# Designing a minibinder against RelE

The target is the addiction module toxin RelE from Bacteroidales.

Target sequence: MTDTKGSIDYQKWVKYIDKNQGLFVWYEDTEDGKNILKNIKDVPEEFQKHALALLNKVRCFAKFNSKKNYYDISVGCSEESQRVTITFERRPQIEEIRLFLNMAKYLDAMLLYRGEKKIDEKIIEELEYNSKK

Starting binder sequence: MTREEKRRLALRRAKGMDRSGLEPGSVDLVFEPDLLFLLKYEEDSIVVRVYDMKTKETVTFDLPIEEIEEFEDENGDTPMSIAIQVNN

Modelled complex:
């Protein structure tokens, strides 16, 4: 008994990330991800289960910040919660919001701020207009 | 790194957690250089366990939602989240 109104397709999301490898890097392919996998036995058991789950085409990163030695953008997908979550370590650039609006469109889904405010082309136009003031 | 510094990072990580639509008990794992943050969303708080890979020590912070929402980075660079969801 499946809801037929729409759903986040995990495999479709993976395909999008894989098609854009110049922008995104899978967590397991980062230096940090490789290091955690290599030393997984040193990680307390309560962390290990979650780390292994994330290091399997579930989380990826974009916009490496060489000054801080981490990525400014994190993207994760959970088919169970029916959500792709994008986290910015700093104020997002308008082009980045556009990127994720395009990802949402590819997935036949909406882009939301705080689970309630839809981000669409009109919002982006307002942000662009205000950035020129 | 001091306990106070770890608490500030834990607040920062907790503020970045997208809690919309989540049930109490939901868990997230966040990586920093040399630190692992395991965040567990509770009813009125986020419990953050921080594993320090250099010292092999773990500390736990029980962060009230009110304090998390009031948190501000000294540079104004606070984490923020957006989500892709279907309309249900």
């Amino acid at each position: 008994m499946t809801d037929t109104k729409g759903s986040i397709d995990y495999q479709k999301w993976v395909k999008y990330i894989d098609k854009n490898q110049g922008l995104f890097v899978w967590y397991e392919d980062t230096e940090d991800g490789k290091n955690i996998l290599k030393n997984i036995k040193d990680v307390p058991e309560e962390f290990q289960k979650h780390a292994l789950a994330l290091l399997n085409k579930v989380r990826c990163f974009a916009k490496f910040n060489s000054k801080k030695n981490y990525y400014d953008i994190s993207v994760g997908c959970s088919e169970e919660s029916q959500r792709v979550t994008i986290t910015f370590e700093r104020r997002p650039q308008i082009e980045e919001i556009r990127l994720f609006l395009n990802m949402a469109k590819y997935l036949d889904a909406m882009l939301l701020y705080r689970g309630e405010k839809k981000i669409d082309e009109k919002i982006i136009e307002e942000l662009e207009y205000n950035s020129k003031k | 790194m001091t306990r106070e510094e770890k608490r500030r990072l834990a607040l920062r990580r907790a503020k970045g957690m997208d809690r919309s639509g989540l049930e109490p008990g939901s868990v997230d794992l966040v990586f920093e250089p040399d630190l692992l943050f395991l965040l567990k969303y509770e009813e009125d708080s986020i419990v953050v366990r921080v594993y320090d890979m250099k010292t092999k020590e773990t500390v736990t912070f029980d962060l009230p939602i009110e304090e998390i929402e009031e948190f501000e980075d000294e540079n104004g660079d606070t984490p923020m989240s957006i989500a892709i969801q279907v309309n249900n």

All structures and binding effects described here are computed, and would need to be confirmed by experiment.

1. What does R49P do, given that the binder's Arg49 lies against the target's Glu46 and forms a salt bridge with it? The replacement is predicted to be helpful, and this variant becomes the working design. Pro49 rests on target Phe47 instead, and binder Met53 reaches target Asn35, while binder Ser20 loses its side-chain hydrogen bond to target Arg83 and binder Leu29 leaves Phe47. Nonpolar contact with the aromatic ring may be worth more here than the charge pair.

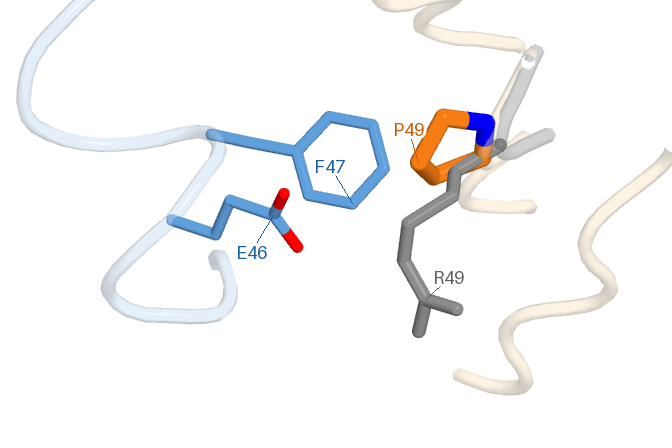
R49P is shown with target Glu46 and Phe47, with the old side chain in gray, the new one in orange and the target's residues in blue. Each close-up shows one of several predicted models, with close polar atoms joined by dashes; the description keeps to bonds found in a majority of the models.

2. How do S20H and E69K fare together, when the backbone of binder Ser20 hydrogen-bonds to target Arg83 and binder Glu69 has no lasting target contact? Predicted affinity is about the same, so neither is kept. His20 retains the backbone bond and leans on target Arg114 and Gly115, while Lys69 finds no steady partner. The added contact with this target loop seems to count for little.

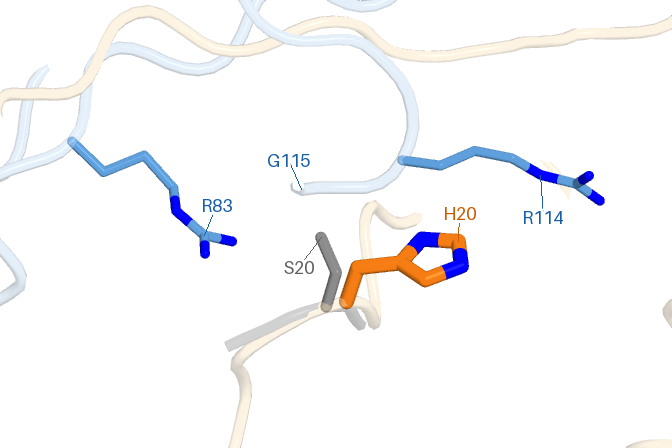
S20H is shown with target Arg83, Arg114 and Gly115.

3. Binder Leu29 sits against His50, Ala51 and Leu54 on a target helix, and its backbone hydrogen-bonds to target Arg59, so what follows from L29F? The calculation has no real preference, and the working design keeps leucine. Phe29 has the same partners, which suggests that the site has room for a ring but gains nothing from it in this setting.

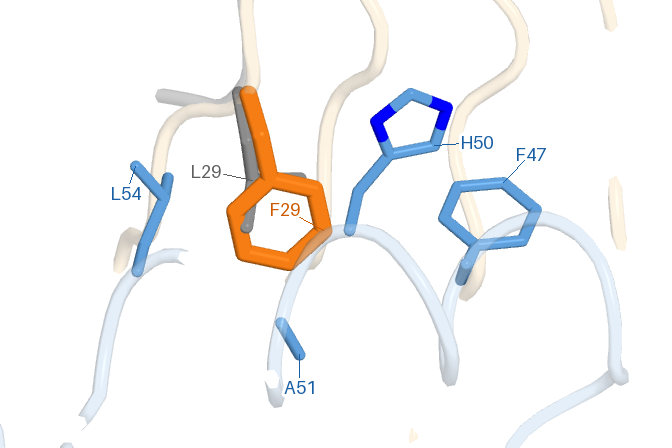
L29F appears beside target Phe47, His50, Ala51 and Leu54.

4. What about I84V, where the binder's Ile84 pairs its backbone with the target's Val84 and nestles against that residue and target Ile86, Met103 and Ala104? The replacement is predicted to be harmless, but brings no gain and is not retained. The new valine preserves the pairing and still touches target Val84 and Ala104, though no longer Ile86 or Met103. A smaller branched, nonpolar side chain apparently suffices.

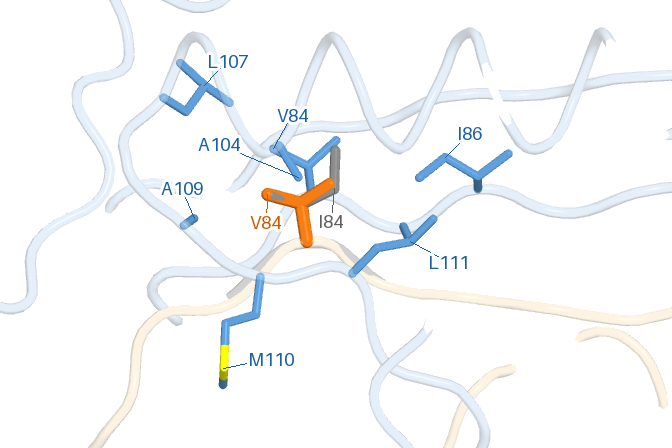
The binder's I84V is shown among target residues including Val84, Ile86 and Ala104.

5. Binder Asp77 forms a salt bridge with target Lys68 and touches target Arg90, so what is the effect of D77A? Predicted binding hardly changes, and the working design stands. Ala77 has no persistent target contact, and binder Met80 stops leaning on target Phe88. Salt bridges between loops often add little because water competes for both charges, which may be the case here.

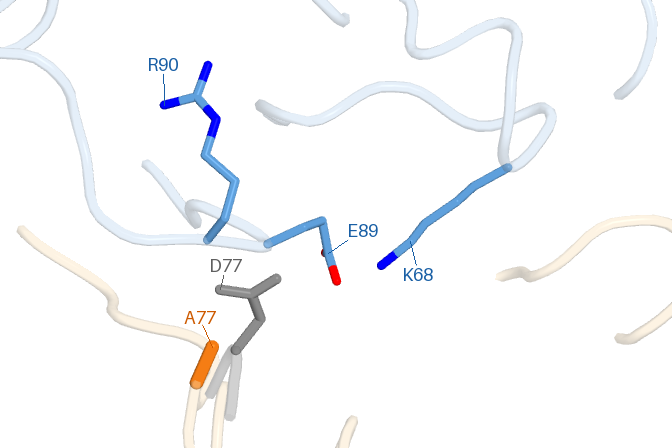
D77A is shown with target Lys68, Glu89 and Arg90.

6. Does S81T matter, at a binder serine that hydrogen-bonds to target Thr87? The variant is expected to bind about as well as the working design and is set aside. Thr81 makes the same bond, although binder Met80 again loses its packing against target Phe88. Both side chains carry a hydroxyl group, which probably makes them interchangeable here.

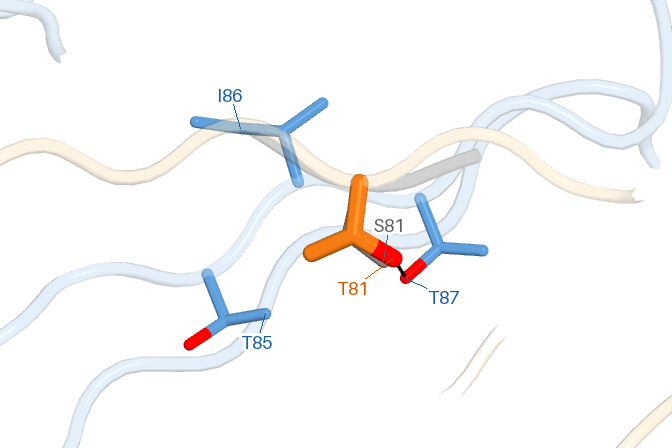
S81T appears with target Thr85, Ile86 and Thr87.

7. What happens with R13N and L29Q, when binder Arg13 forms a salt bridge with target Glu89 and binder Leu29 covers target His50, Ala51 and Leu54? Predicted affinity stays level, and neither replacement is carried forward. Asn13 loses the bridge, and binder Glu32 now lies near the like charge of Glu89. Gln29 still touches His50 and Leu54, keeps the backbone bond to target Arg59 and hydrogen-bonds to the backbone of Ala51. The two replacements may each matter little, or their effects may cancel.

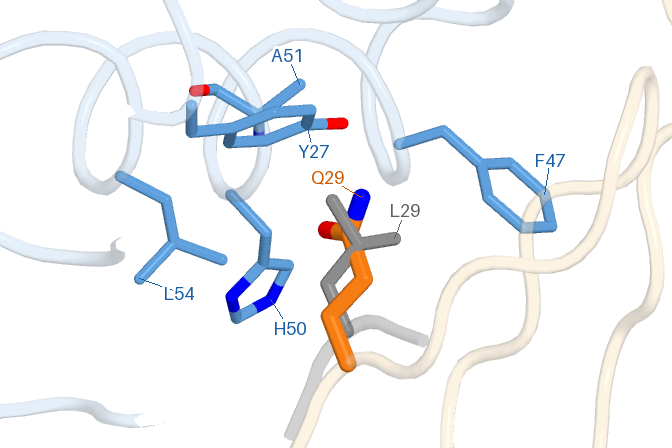
L29Q is shown with target Tyr27, Phe47, His50, Ala51 and Leu54.

8. How does the binder respond to I84S, at the isoleucine that pairs with target Val84 and also contacts target Ile86, Met103 and Ala104? It is predicted to bind more weakly, so isoleucine stays. Ser84 loses all these interactions, instead touching target Gly6 and hydrogen-bonding to the backbone of target Ser7. Binder Phe31 and Val86 also lose touch with target Asp32 and Ser7, respectively. Since valine is tolerated, the likely requirement is a nonpolar side chain that holds the strand in place.

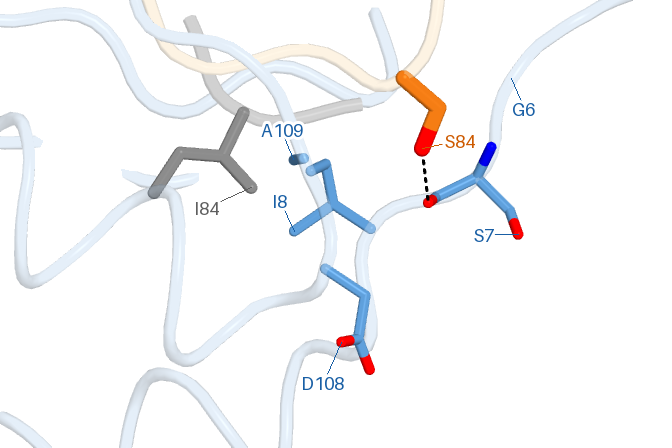
I84S is shown near target Gly6, Ser7 and Ile8, with the old binder laid onto the new pose.

9. What if D77A and I84S come together, changing both the aspartate beside target Lys68 and Arg90 and the isoleucine paired with target Val84? The combination is disfavored by the calculation and is dropped. The binder shifts, with Ala77 on target Glu89 and Ser84 on target Gly6. Binder Thr78 takes over from Met80 in pairing with target Phe88, binder Pro79 pairs with target Arg114, and binder Leu29 loses its bond to target Arg59. The single replacements in variants 5 and 8 point to serine as the probable cause.

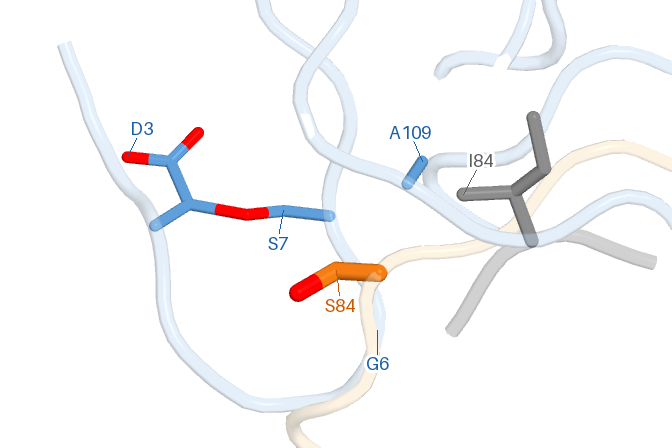
I84S is shown near target Asp3, Gly6, Ser7 and Ala109, with the old binder laid onto the new pose.

10. Binder Leu38 lies against target Glu46, Phe47 and His50, so what does L38P bring? Predicted affinity is lower, and the working design keeps leucine. Pro38 reaches Phe47 and His50 but not Glu46, and binder Leu29 comes away from target Ala51. Proline has a shorter reach and lacks a backbone NH, so it may both thin the packing and disturb this strand. The contrast with position 49, also in a strand, shows how much the particular site matters.

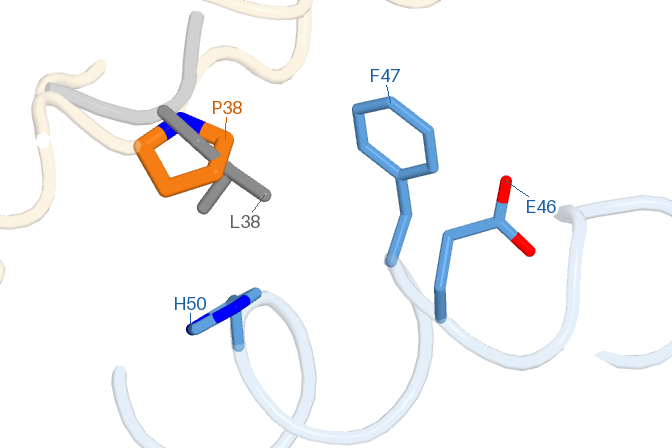
L38P appears beside target Glu46, Phe47 and His50.

11. What comes of L22Y and I82Y, when binder Leu22 has no regular target partner, while binder Ile82 pairs with target Ile86 and also touches target Phe88, Leu111 and Tyr113? The pair is predicted to be neutral and is not adopted. Tyr22 remains unengaged, whereas Tyr82 keeps the old contacts and extends to target Pro92, Leu112 and Ile119. Among other changes, binder Glu69 gains a salt bridge to target Arg114, but binder Ser81 loses its bond to target Thr87. Gains and losses may offset each other.

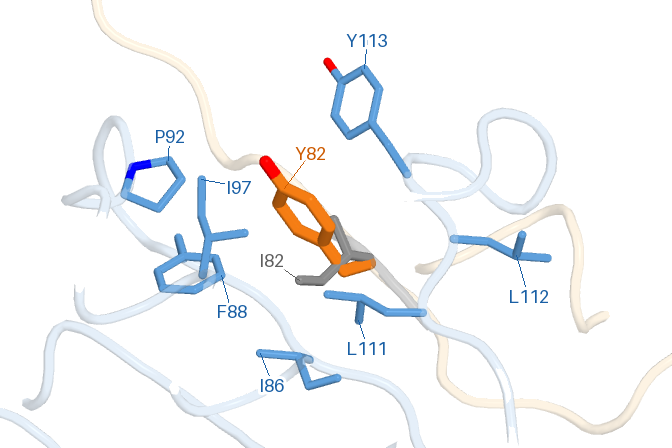
I82Y is shown among target residues including Ile86, Phe88, Pro92, Leu111 and Tyr113.

12. How do S20N and Y51F perform, given that binder Ser20 bonds to target Arg83, and binder Tyr51 hydrogen-bonds to the backbone of target Asp42 while resting on target Val43, Pro44 and Phe47? Expected binding is much the same, leaving the working design unchanged. Asn20 keeps its backbone bond and adds a hydrogen bond to the backbone of target Arg114. Phe51 loses the hydroxyl's bond but touches the same residues, hinting that the ring matters more, although Asn20 could be compensating.

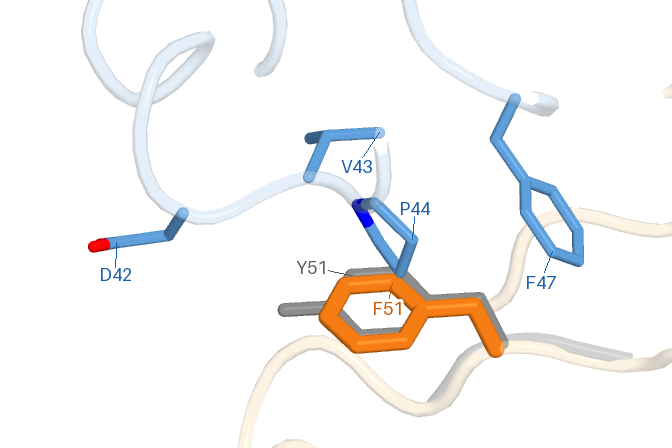
Y51F is shown with target Asp42, Val43, Pro44 and Phe47.

13. Binder Phe37 only grazes target Phe47, so what should we expect from F37W? The replacement is predicted to be harmful and is discarded. Trp37 is just as marginal a contact, but binder Leu29 loses its backbone bond to target Arg59. The local contacts do not explain the result, though the larger ring might disturb the binder's own packing.

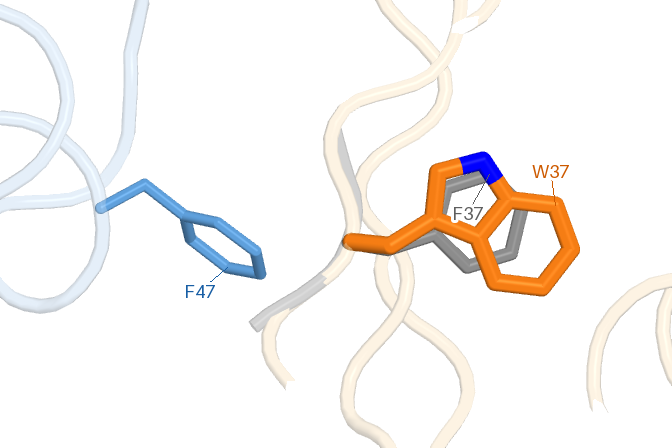
F37W appears with target Phe47.

14. What does S20D do at the binder serine whose backbone bonds to target Arg83? It makes no clear difference to predicted affinity, so serine remains. Asp20 keeps that bond and forms a salt bridge with target Arg114. Histidine, asparagine and aspartate all reach this arginine without a predicted gain for their variants, so engaging it from here seems to offer little.

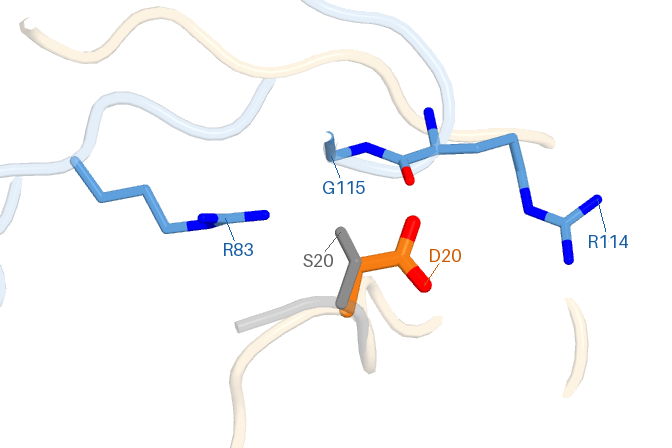
S20D is shown with target Arg83, Arg114 and Gly115.

15. What is the result of R13L with P33G, where binder Arg13 has its salt bridge to target Glu89 and binder Pro33 sits in a loop without sustained target contact? The variant is predicted to bind more tightly, and both replacements join R49P in the working design. Leu13 only brushes Glu89, Gly33 just reaches target Asp32, and binder Met53 gains contact with target Asn39. These light contacts explain little. Glycine may let the loop settle more comfortably, but neither replacement is tested alone.

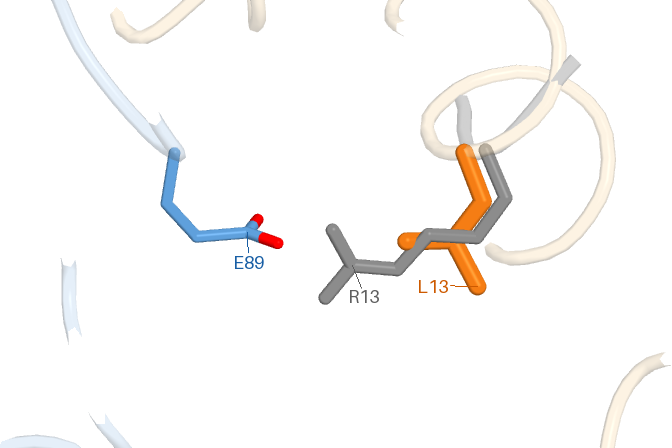
R13L appears with target Glu89.

16. Binder Glu32 touches target Tyr70 and sits near the like charge of target Glu89, so how does E32Y fare? The calculation rates it about level with the working design, and it is not taken up. Tyr32 stays on Tyr70 without the close approach of negative charges, and binder Asp34 gains a hydrogen bond to target Asn35. The repulsion may be too well screened by water to matter much.

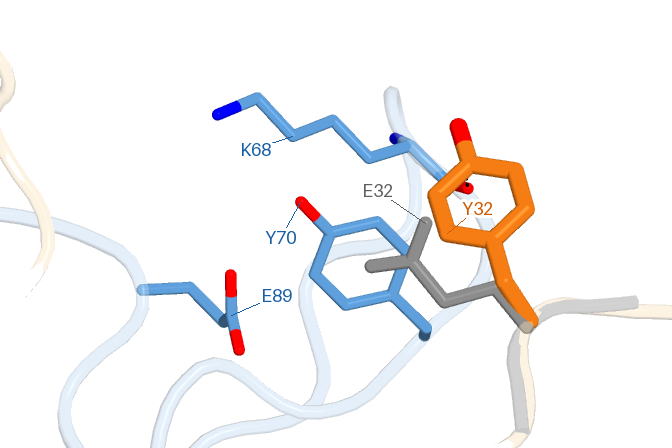
E32Y is shown with target Lys68, Tyr70 and Glu89.

17. What do L29F and F31Q do together, with binder Leu29 on target His50, Ala51 and Leu54, and binder Phe31 on target Tyr27, Asp32, Ile36 and Phe61? The variant is expected to be a stronger binder and becomes the working design. Phe29 keeps leucine's contacts and adds target Tyr27 and Phe47. Gln31 gives up only Phe61, and hydrogen-bonds to Tyr27 and the backbone of Asp32. Binder Tyr51 and Met53 lose contact with target Val43 and Asn39, respectively. Since L29F alone is neutral in an earlier working design, glutamine may make room for the ring while adding bonds of its own, but their shares cannot be separated.

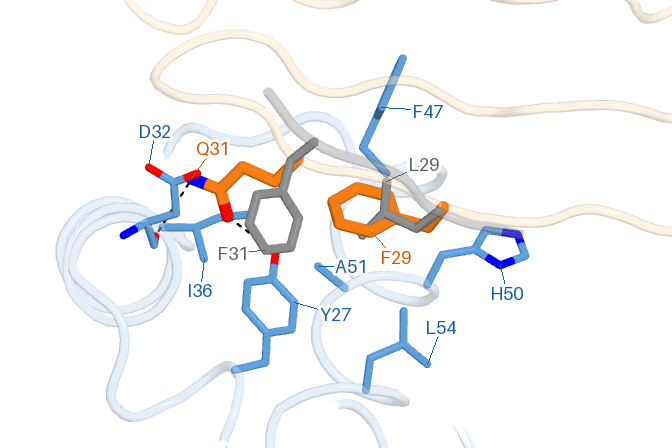
L29F and F31Q are shown with target Tyr27, Asp32, Ile36, Phe47, His50, Ala51 and Leu54.

The best design overall is variant 17, which carries R13L, L29F, F31Q, P33G and R49P. The calculation favors it over the starting design by a large margin and models its interface with confidence.

Its sequence is: MTREEKRRLALRLAKGMDRSGLEPGSVDFVQEGDLLFLLKYEEDSIVVPVYDMKTKETVTFDLPIEEIEEFEDENGDTPMSIAIQVNN

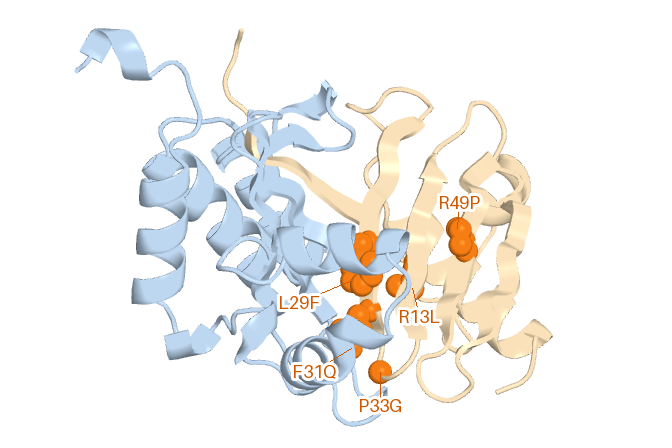
The whole final complex is shown with the target in pale blue, the binder in pale orange and the side chains that differ from the start as orange spheres.

What, then, does this target want from a binder? The predictions favor a strand that pairs with the target's backbone on both sides. Binder Met80, Ile82 and Ile84 bond to target Phe88, Ile86 and Val84, while binder Ala83 and Gln85 bond to target Leu112 and Met110. Binder position 84 appears to need a nonpolar side chain such as isoleucine or valine, and position 82 accommodates isoleucine or tyrosine.

Against the target's helices, the predictions favor nonpolar cover around Phe47 and His50, supplied by binder Phe29, Leu36, Leu38, Pro49 and an aromatic ring at position 51. Phe29 is favored in company with Gln31, whose amide bonds to target Tyr27 and Asp32. Binder Leu13 and Gly33 are likewise favored as a pair.

The calculation argues against serine at binder position 84, proline at 38 and tryptophan at 37. It is largely indifferent to adding a salt bridge at position 20 or removing one at 77, which suggests putting strand pairing and well-fitted nonpolar contacts ahead of extra charge pairs.